# Fitting a minibinder to a HicB family antitoxin

How can a small protein satisfy a site that mixes exposed backbone, oily side chains and many acidic groups? Each calls for different chemistry, and burying a polar group without a partner is costly. The target here is a bacterial HicB family antitoxin from a type II toxin-antitoxin system, and the binder has 82 residues.

Target sequence: MSYEVQHFTICDGWINNWAVLNEDGSSEPETFATEAEAQAALDEFLAEIEEEIALGQRGEDEGYDPDEFRIVPTGAA

Starting binder: KPRRIFDFKGAFARAVEVLEKFALRNGYGNPYVIELFELVKEIRENIERDFKKAELLYMRFVKVFKKLYDENRDDIEELARQ

Computed backbone of the complex, before any changes:
Amino acid sequence: MSYEVQHFTICDGWINNWAVLNEDGSSEPETFATEAEAQAALDEFLAEIEEEIALGQRGEDEGYDPDEFRIVPTGAA
Amino acid sequence: KPRRIFDFKGAFARAVEVLEKFALRNGYGNPYVIELFELVKEIRENIERDFKKAELLYMRFVKVFKKLYDENRDDIEELARQ
């Protein structure tokens, strides 16, 4: 069983927008072996976004709302 | 640094489809509709050459789209179900 981080969208609901980019240009959805690993990845992602805002690399209106993410088992629709 | 990307392309394409249907039904004069189509153009211009910039623009698009949605909930929900 694996886990994924989903982002809420108005038109499609909860979808996994996190992809791992391969060297050949293809991509695949990112999954995690455990919920704890998925949570750690989400925490890191949000911290990076906050750092970008603090450094002026991203506007405050270009950030992500933590409440719009959830961790679920892969394939749990 | 991980090779993770936030691949918004699918969600963006769907939101643009809904936006186009909304504008066809309700007119292109709504200030949020106007701003959204400007952002669509900017996102498309950058998505291949500067994906980071396209992501930043996409997040602005989402925030404006949410404003349109908040004033037109039933209409947008119906169009999104199509």

All structures and outcomes here come from computational predictions assessed at the interface, not from measurements. Each candidate is made from, and compared with, the working design, meaning the best so far. Target residues are always identified as such, and all others are the binder's.

## 1. A11->L

Problem: A11, in the first helix, only grazes target T9, D12, I15 and N17. Does A11->L make a better binder?

Solution: No, the prediction is a worse one. Leucine settles against target T9, I15 and N17, but F6 loses target H7 and W18. The extra bulk may disturb the neighboring strand's fit.

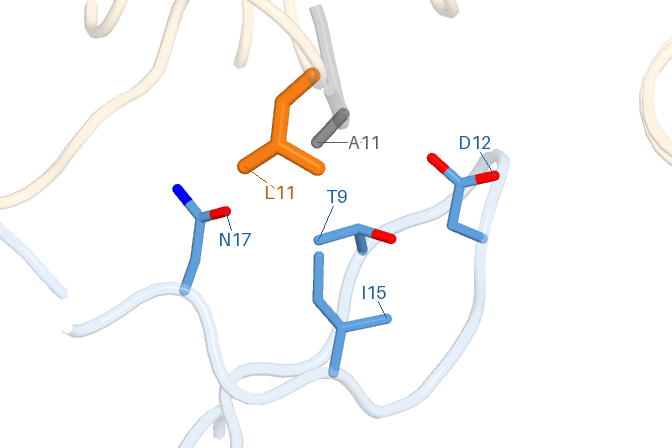
A11->L beside target T9, D12, I15 and N17, with the old side chain gray, the new one orange and target residues blue. These views use one predicted model apiece and draw its polar contacts as dashes; the text follows the consensus of the predictions, so the two can differ.

## 2. K1->S

Problem: K1, at the binder's tip, forms a salt bridge with target E48. Suppose K1->S were present: would the binder be poorer?

Solution: No, it is predicted to be better, and it becomes the working design. Serine has no steady partner in this model, so the contacts do not explain the gain.

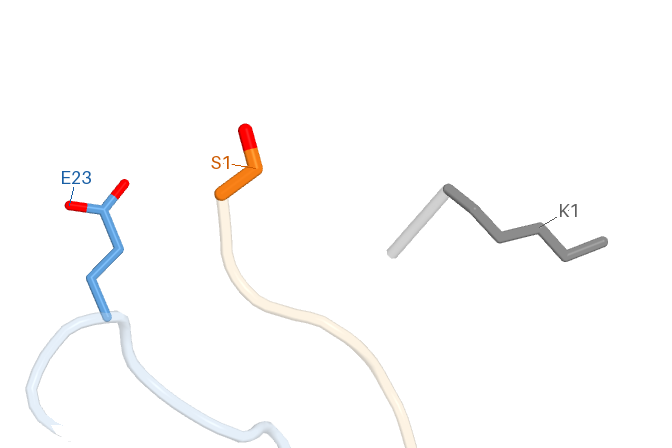
K1->S near target E23, with the old binder laid onto the new pose.

## 3. E55->A

Problem: E55, in the third helix, pairs with target R58 and both touches and hydrogen-bonds to target Y64. What is the impact of E55->A on binding strength?

Solution: Predicted strength falls sharply. Alanine holds neither partner, and K52 loses its salt bridge to target E52. Glutamate probably anchors this stretch of helix.

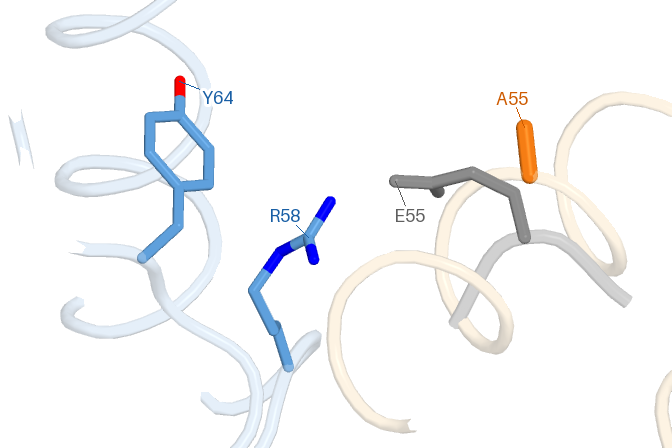
E55->A with target R58 and Y64.

## 4. R3->K and I5->A

Problem: Loop residue R3 and strand residue I5 make backbone hydrogen bonds to target L21 and A19, respectively, and I5 also rests against its partner. Is R3->K with I5->A a gain or a loss?

Solution: A loss, by the prediction. A5 keeps its backbone bond without the packing, and K3 merely brushes the target. Side chains may help hold the backbones together, though either mutation could be responsible.

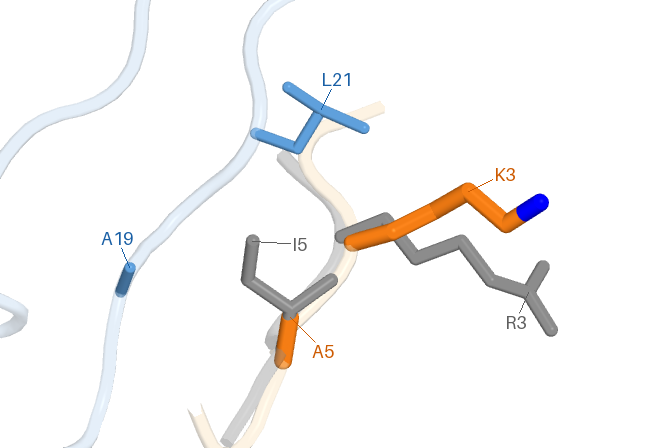
I5->A and R3->K with target A19 and L21.

## 5. I5->K and R60->K

Problem: I5 lies against target A19, while R60, in the third helix, forms salt bridges with target D61 and E62. Would I5->K with R60->K bind more weakly or more strongly?

Solution: Much more weakly, as modelled. K5 retains only the backbone bond, and K60 scarcely reaches target E62. Lysine may be a poor substitute for isoleucine's branched surface, arginine's broad charged tip, or both.

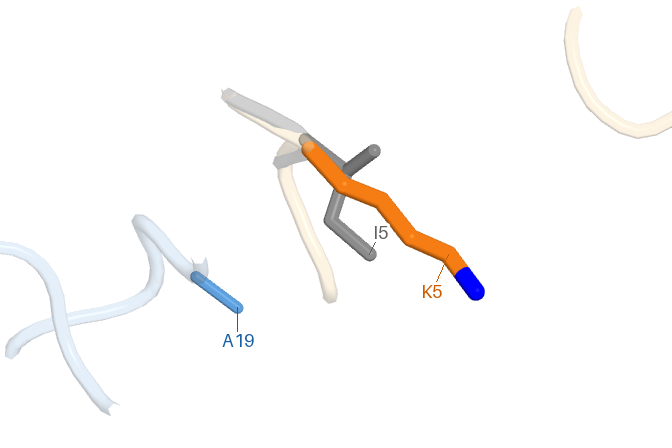
I5->K with target A19.

## 6. R4->L

Problem: R4, on the strand, lies against target W18 and forms a salt bridge with target E30. How would R4->L change engagement?

Solution: It greatly weakens predicted engagement. Leucine touches both residues but cannot form the salt bridge, suggesting that packing alone is insufficient here.

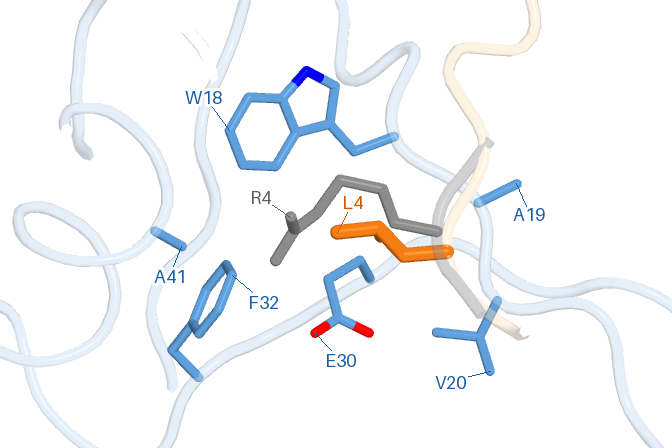
R4->L among target W18, A19, V20, E30, F32 and A41.

## 7. K66->L

Problem: K66, in the third helix, touches target I10 and pairs with target E68. Does K66->L improve the binder?

Solution: No, it is computed to be worse. Leucine keeps the contact with target I10, so the missing charge pair is a plausible cause, although other contacts along the helix also fall away.

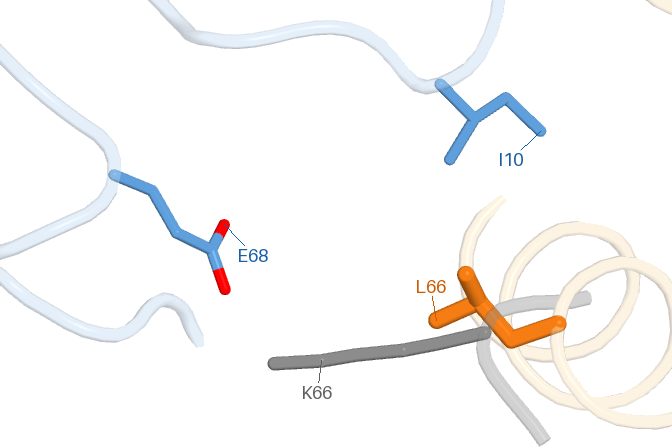
K66->L with target I10 and E68.

## 8. D7->L and R60->N

Problem: D7, just past the strand, shares a backbone hydrogen bond with target N17, and R60 pairs with target D61 and E62. Suppose D7->L and R60->N were present: would binding suffer?

Solution: Yes, severely in the prediction. The pose shifts, putting L7 against target H7, W18, F45, Y64 and F69, while R3 loses its backbone bond and N60 has no steady partner. Leucine may pull the strand out of register, but its effect cannot be separated from the lost salt bridges.

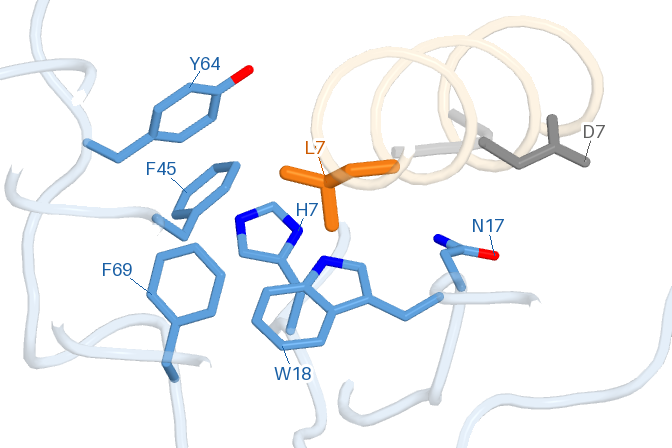
D7->L with target H7, N17, W18, F45, Y64 and F69.

## 9. F6->M and E55->F

Problem: Strand residue F6 sits against target H7, N17, W18 and Y64, while E55 holds target R58 and Y64. What do F6->M and E55->F do to binding strength?

Solution: Expected strength drops steeply. No reliable pose emerges, so there are no contacts to interpret. Losing the glutamate may contribute, as candidate 3 suggests.

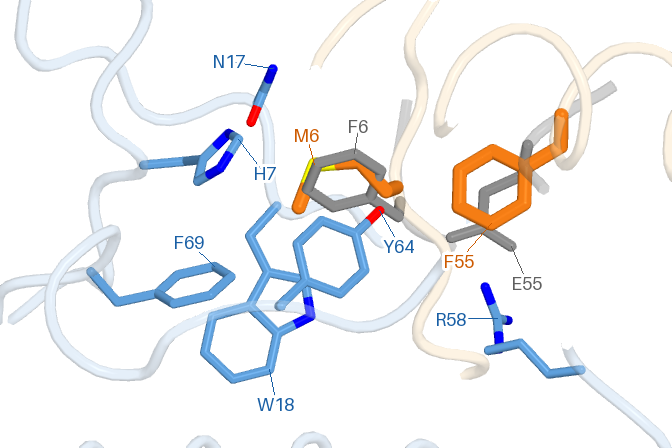
F6->M and E55->F with target H7, N17, W18, R58, Y64 and F69.

## 10. R4->K and D7->T

Problem: R4 engages target W18 and E30, and D7 bonds to the backbone of target N17. Is R4->K with D7->T a gain or a loss?

Solution: A large predicted loss. T7 keeps the backbone bond and K4 keeps the salt bridge, but K4 no longer touches target W18. Arginine's shape may matter beyond its charge, although threonine could share the blame.

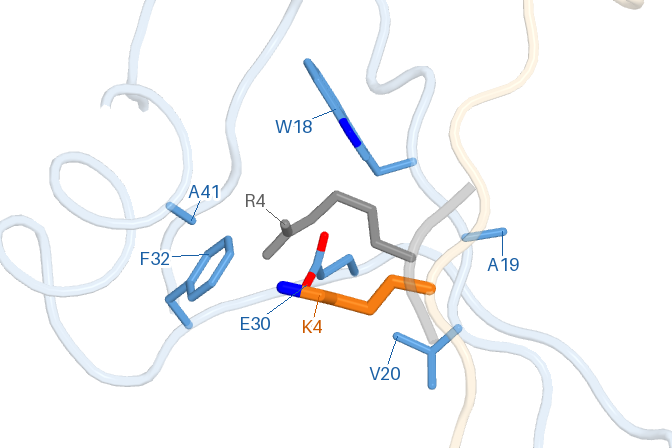
R4->K among target W18, A19, V20, E30, F32 and A41.

## 11. A80->M

Problem: A80, in the fourth helix, touches target C11. Would the A80->M variant bind more weakly or more strongly?

Solution: Probably neither: the predictions are roughly equal, and alanine stays. Methionine also reaches target I10, but contacts lost at E55 and K63 may offset that.

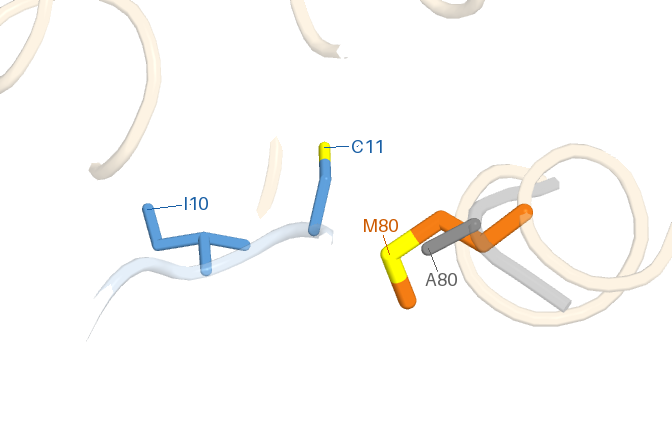
A80->M with target I10 and C11.

## 12. A15->Y

Problem: A15, in the first helix, makes only glancing contact with target C11. How would A15->Y change engagement?

Solution: It strengthens modelled engagement and joins the working design. Tyrosine covers target T9, I10 and C11 and hydrogen-bonds to the backbone of target I10. Its ring probably fills space that alanine leaves empty, while its hydroxyl suits the exposed backbone.

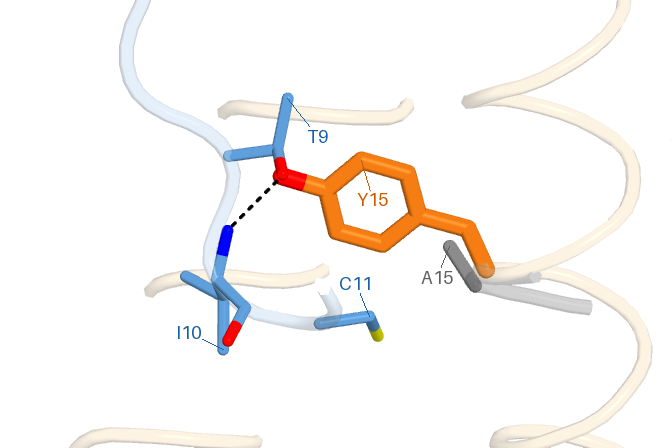
A15->Y with target T9, I10 and C11.

## 13. S1->F and K52->T

Problem: S1 has no steady partner, while K52, in the third helix, pairs with target E52 close to the positive target R58. Do S1->F and K52->T make a better binder?

Solution: No, a far worse one is predicted. F1 reaches target L21, N22 and E23, but T52 holds nothing. The lost salt bridge may outweigh any relief from repulsion, or phenylalanine may itself be unfavorable.

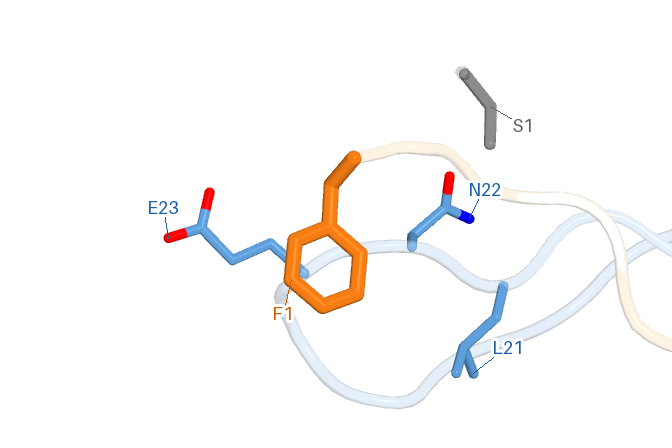
S1->F with target L21, N22 and E23, the old binder laid onto the new pose.

## 14. K63->Y

Problem: K63, in the third helix, lies along target D61, E62 and G63, hydrogen-bonding to the glycine's backbone. Suppose K63->Y were present: would the binder be poorer?

Solution: No, it is modelled as about equally good, and lysine stays. Tyrosine touches only target D61, suggesting that the lost contacts are dispensable.

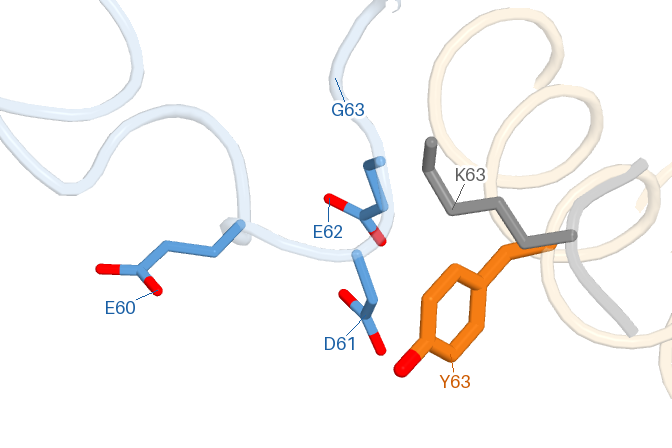
K63->Y with target E60, D61, E62 and G63.

## 15. S1->L

Problem: S1, at the start of the chain, makes no lasting target contact. What is the impact of S1->L on binding strength?

Solution: Computed strength decreases. Leucine finds no steady partner either, so the contacts leave the difference unexplained.

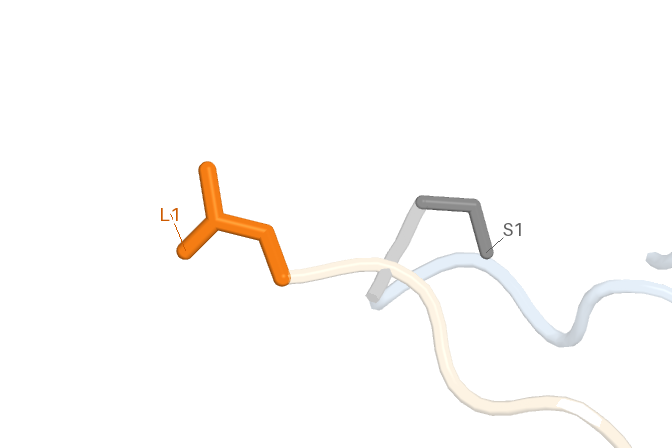
S1->L with the old binder laid onto the new pose and no target residue close enough to draw.

## 16. R14->K

Problem: R14, in the first helix, forms a salt bridge with target D12. Is R14->K a gain or a loss?

Solution: Seemingly neither: the prediction is a wash, and arginine stays. Lysine rests against target C11 and D12 without the bridge, so that charge pair probably adds little.

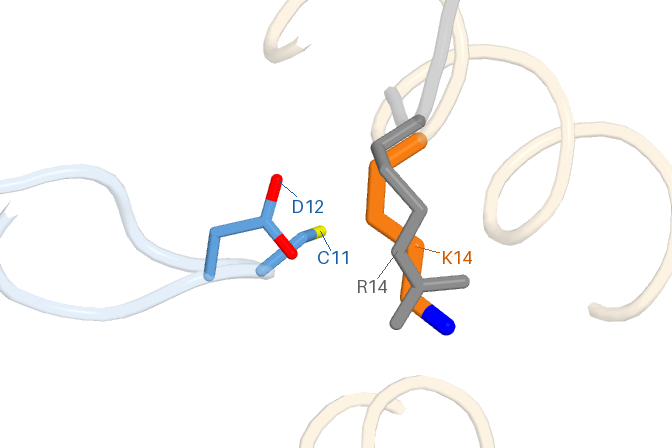
R14->K with target C11 and D12.

## 17. R4->E

Problem: R4 leans on target W18 and pairs with target E30. Would the R4->E variant bind more weakly or more strongly?

Solution: More weakly, the model suggests. Glutamate loses target W18 and puts a like charge beside target E30. Leucine's larger loss in an earlier working design cautions against blaming repulsion alone; arginine's combination of shape and charge seems to matter.

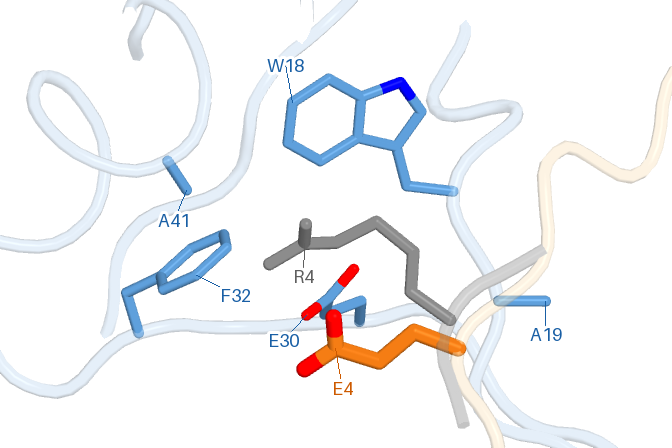
R4->E among target W18, A19, E30, F32 and A41.

## 18. F6->I and L56->R

Problem: F6 now touches target N17, W18 and Y64, and L56, in the third helix, touches target R58. How would F6->I with L56->R change engagement?

Solution: Predicted engagement strengthens, and both mutations enter the working design. I6 gives up target W18 but reaches target F45 and F69. R56 adds a salt bridge to target E62, and R4 gains one to target E44. Better nonpolar fit and charge pairing may both help, but neither mutation is tested alone.

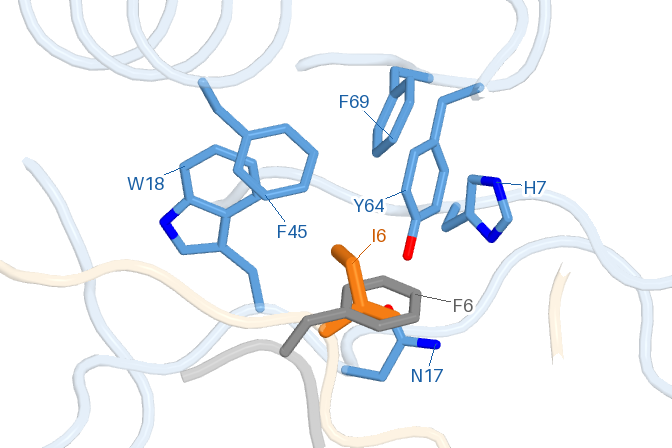
F6->I with target H7, N17, W18, F45, Y64 and F69.

## 19. K21->L and M59->R

Problem: K21, in the first helix, has no steady partner, while M59, in the third, meets target H7, E62 and Y64. Do K21->L and M59->R make a better binder?

Solution: No, it is predicted to be about the same, and neither is kept. L21 makes no lasting contact. R59 bonds to the backbone of target G63 and pairs with target E68, but R56 loses its bridge to target E62, so the changes may cancel.

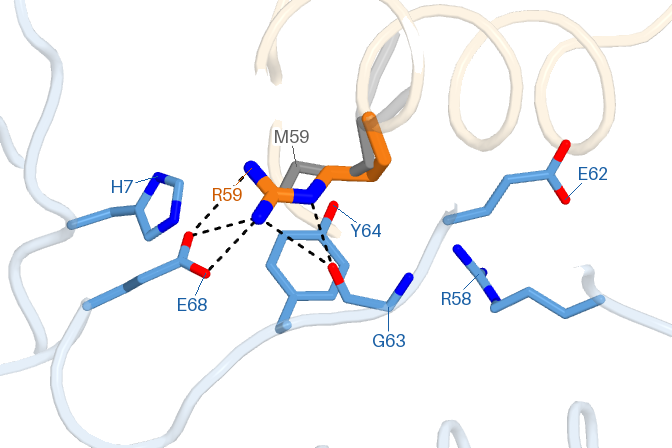
M59->R with target H7, R58, E62, G63, Y64 and E68.

## What does this target want from a binder?

The best design overall carries K1->S, F6->I, A15->Y and L56->R. It is predicted to bind far better than the start, with a confidently modelled interface.

Final binder: SPRRIIDFKGAFARYVEVLEKFALRNGYGNPYVIELFELVKEIRENIERDFKKAERLYMRFVKVFKKLYDENRDDIEELARQ

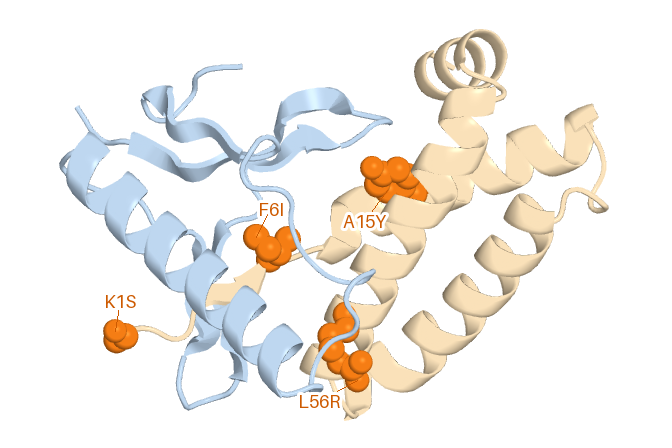
The final complex, with the target pale blue, the binder pale orange and side chains that differ from the start as orange spheres.

The predictions favor a short strand and its flanking residues, with positions 3, 5 and 7 bonded to the backbone of target L21, A19 and N17. Arginine suits position 4, where it combines packing against target W18 with salt bridges to target E30 and E44. Isoleucines at 5 and 6 supply nonpolar contact, the latter among the target's aromatic rings.

On the helices, they favor tyrosine at 15 against target T9, I10 and C11, glutamate at 55 for target R58 and Y64, alanine over leucine at 11, and lysine over leucine at 66. Positive side chains at 52, 56 and 60 complement target E52, D61 and E62, though that evidence comes from paired mutations. Serine fares best of the residues tried at position 1, while positions 14, 63 and 80 tolerate the replacements tested.

The predictions argue against replacing R4 or E55, stripping charge from the third helix where it pairs with the target, or placing a large oily residue at position 1 or, less certainly, 7. Added contacts appear most useful when they leave the backbone pairing and the main salt bridges intact.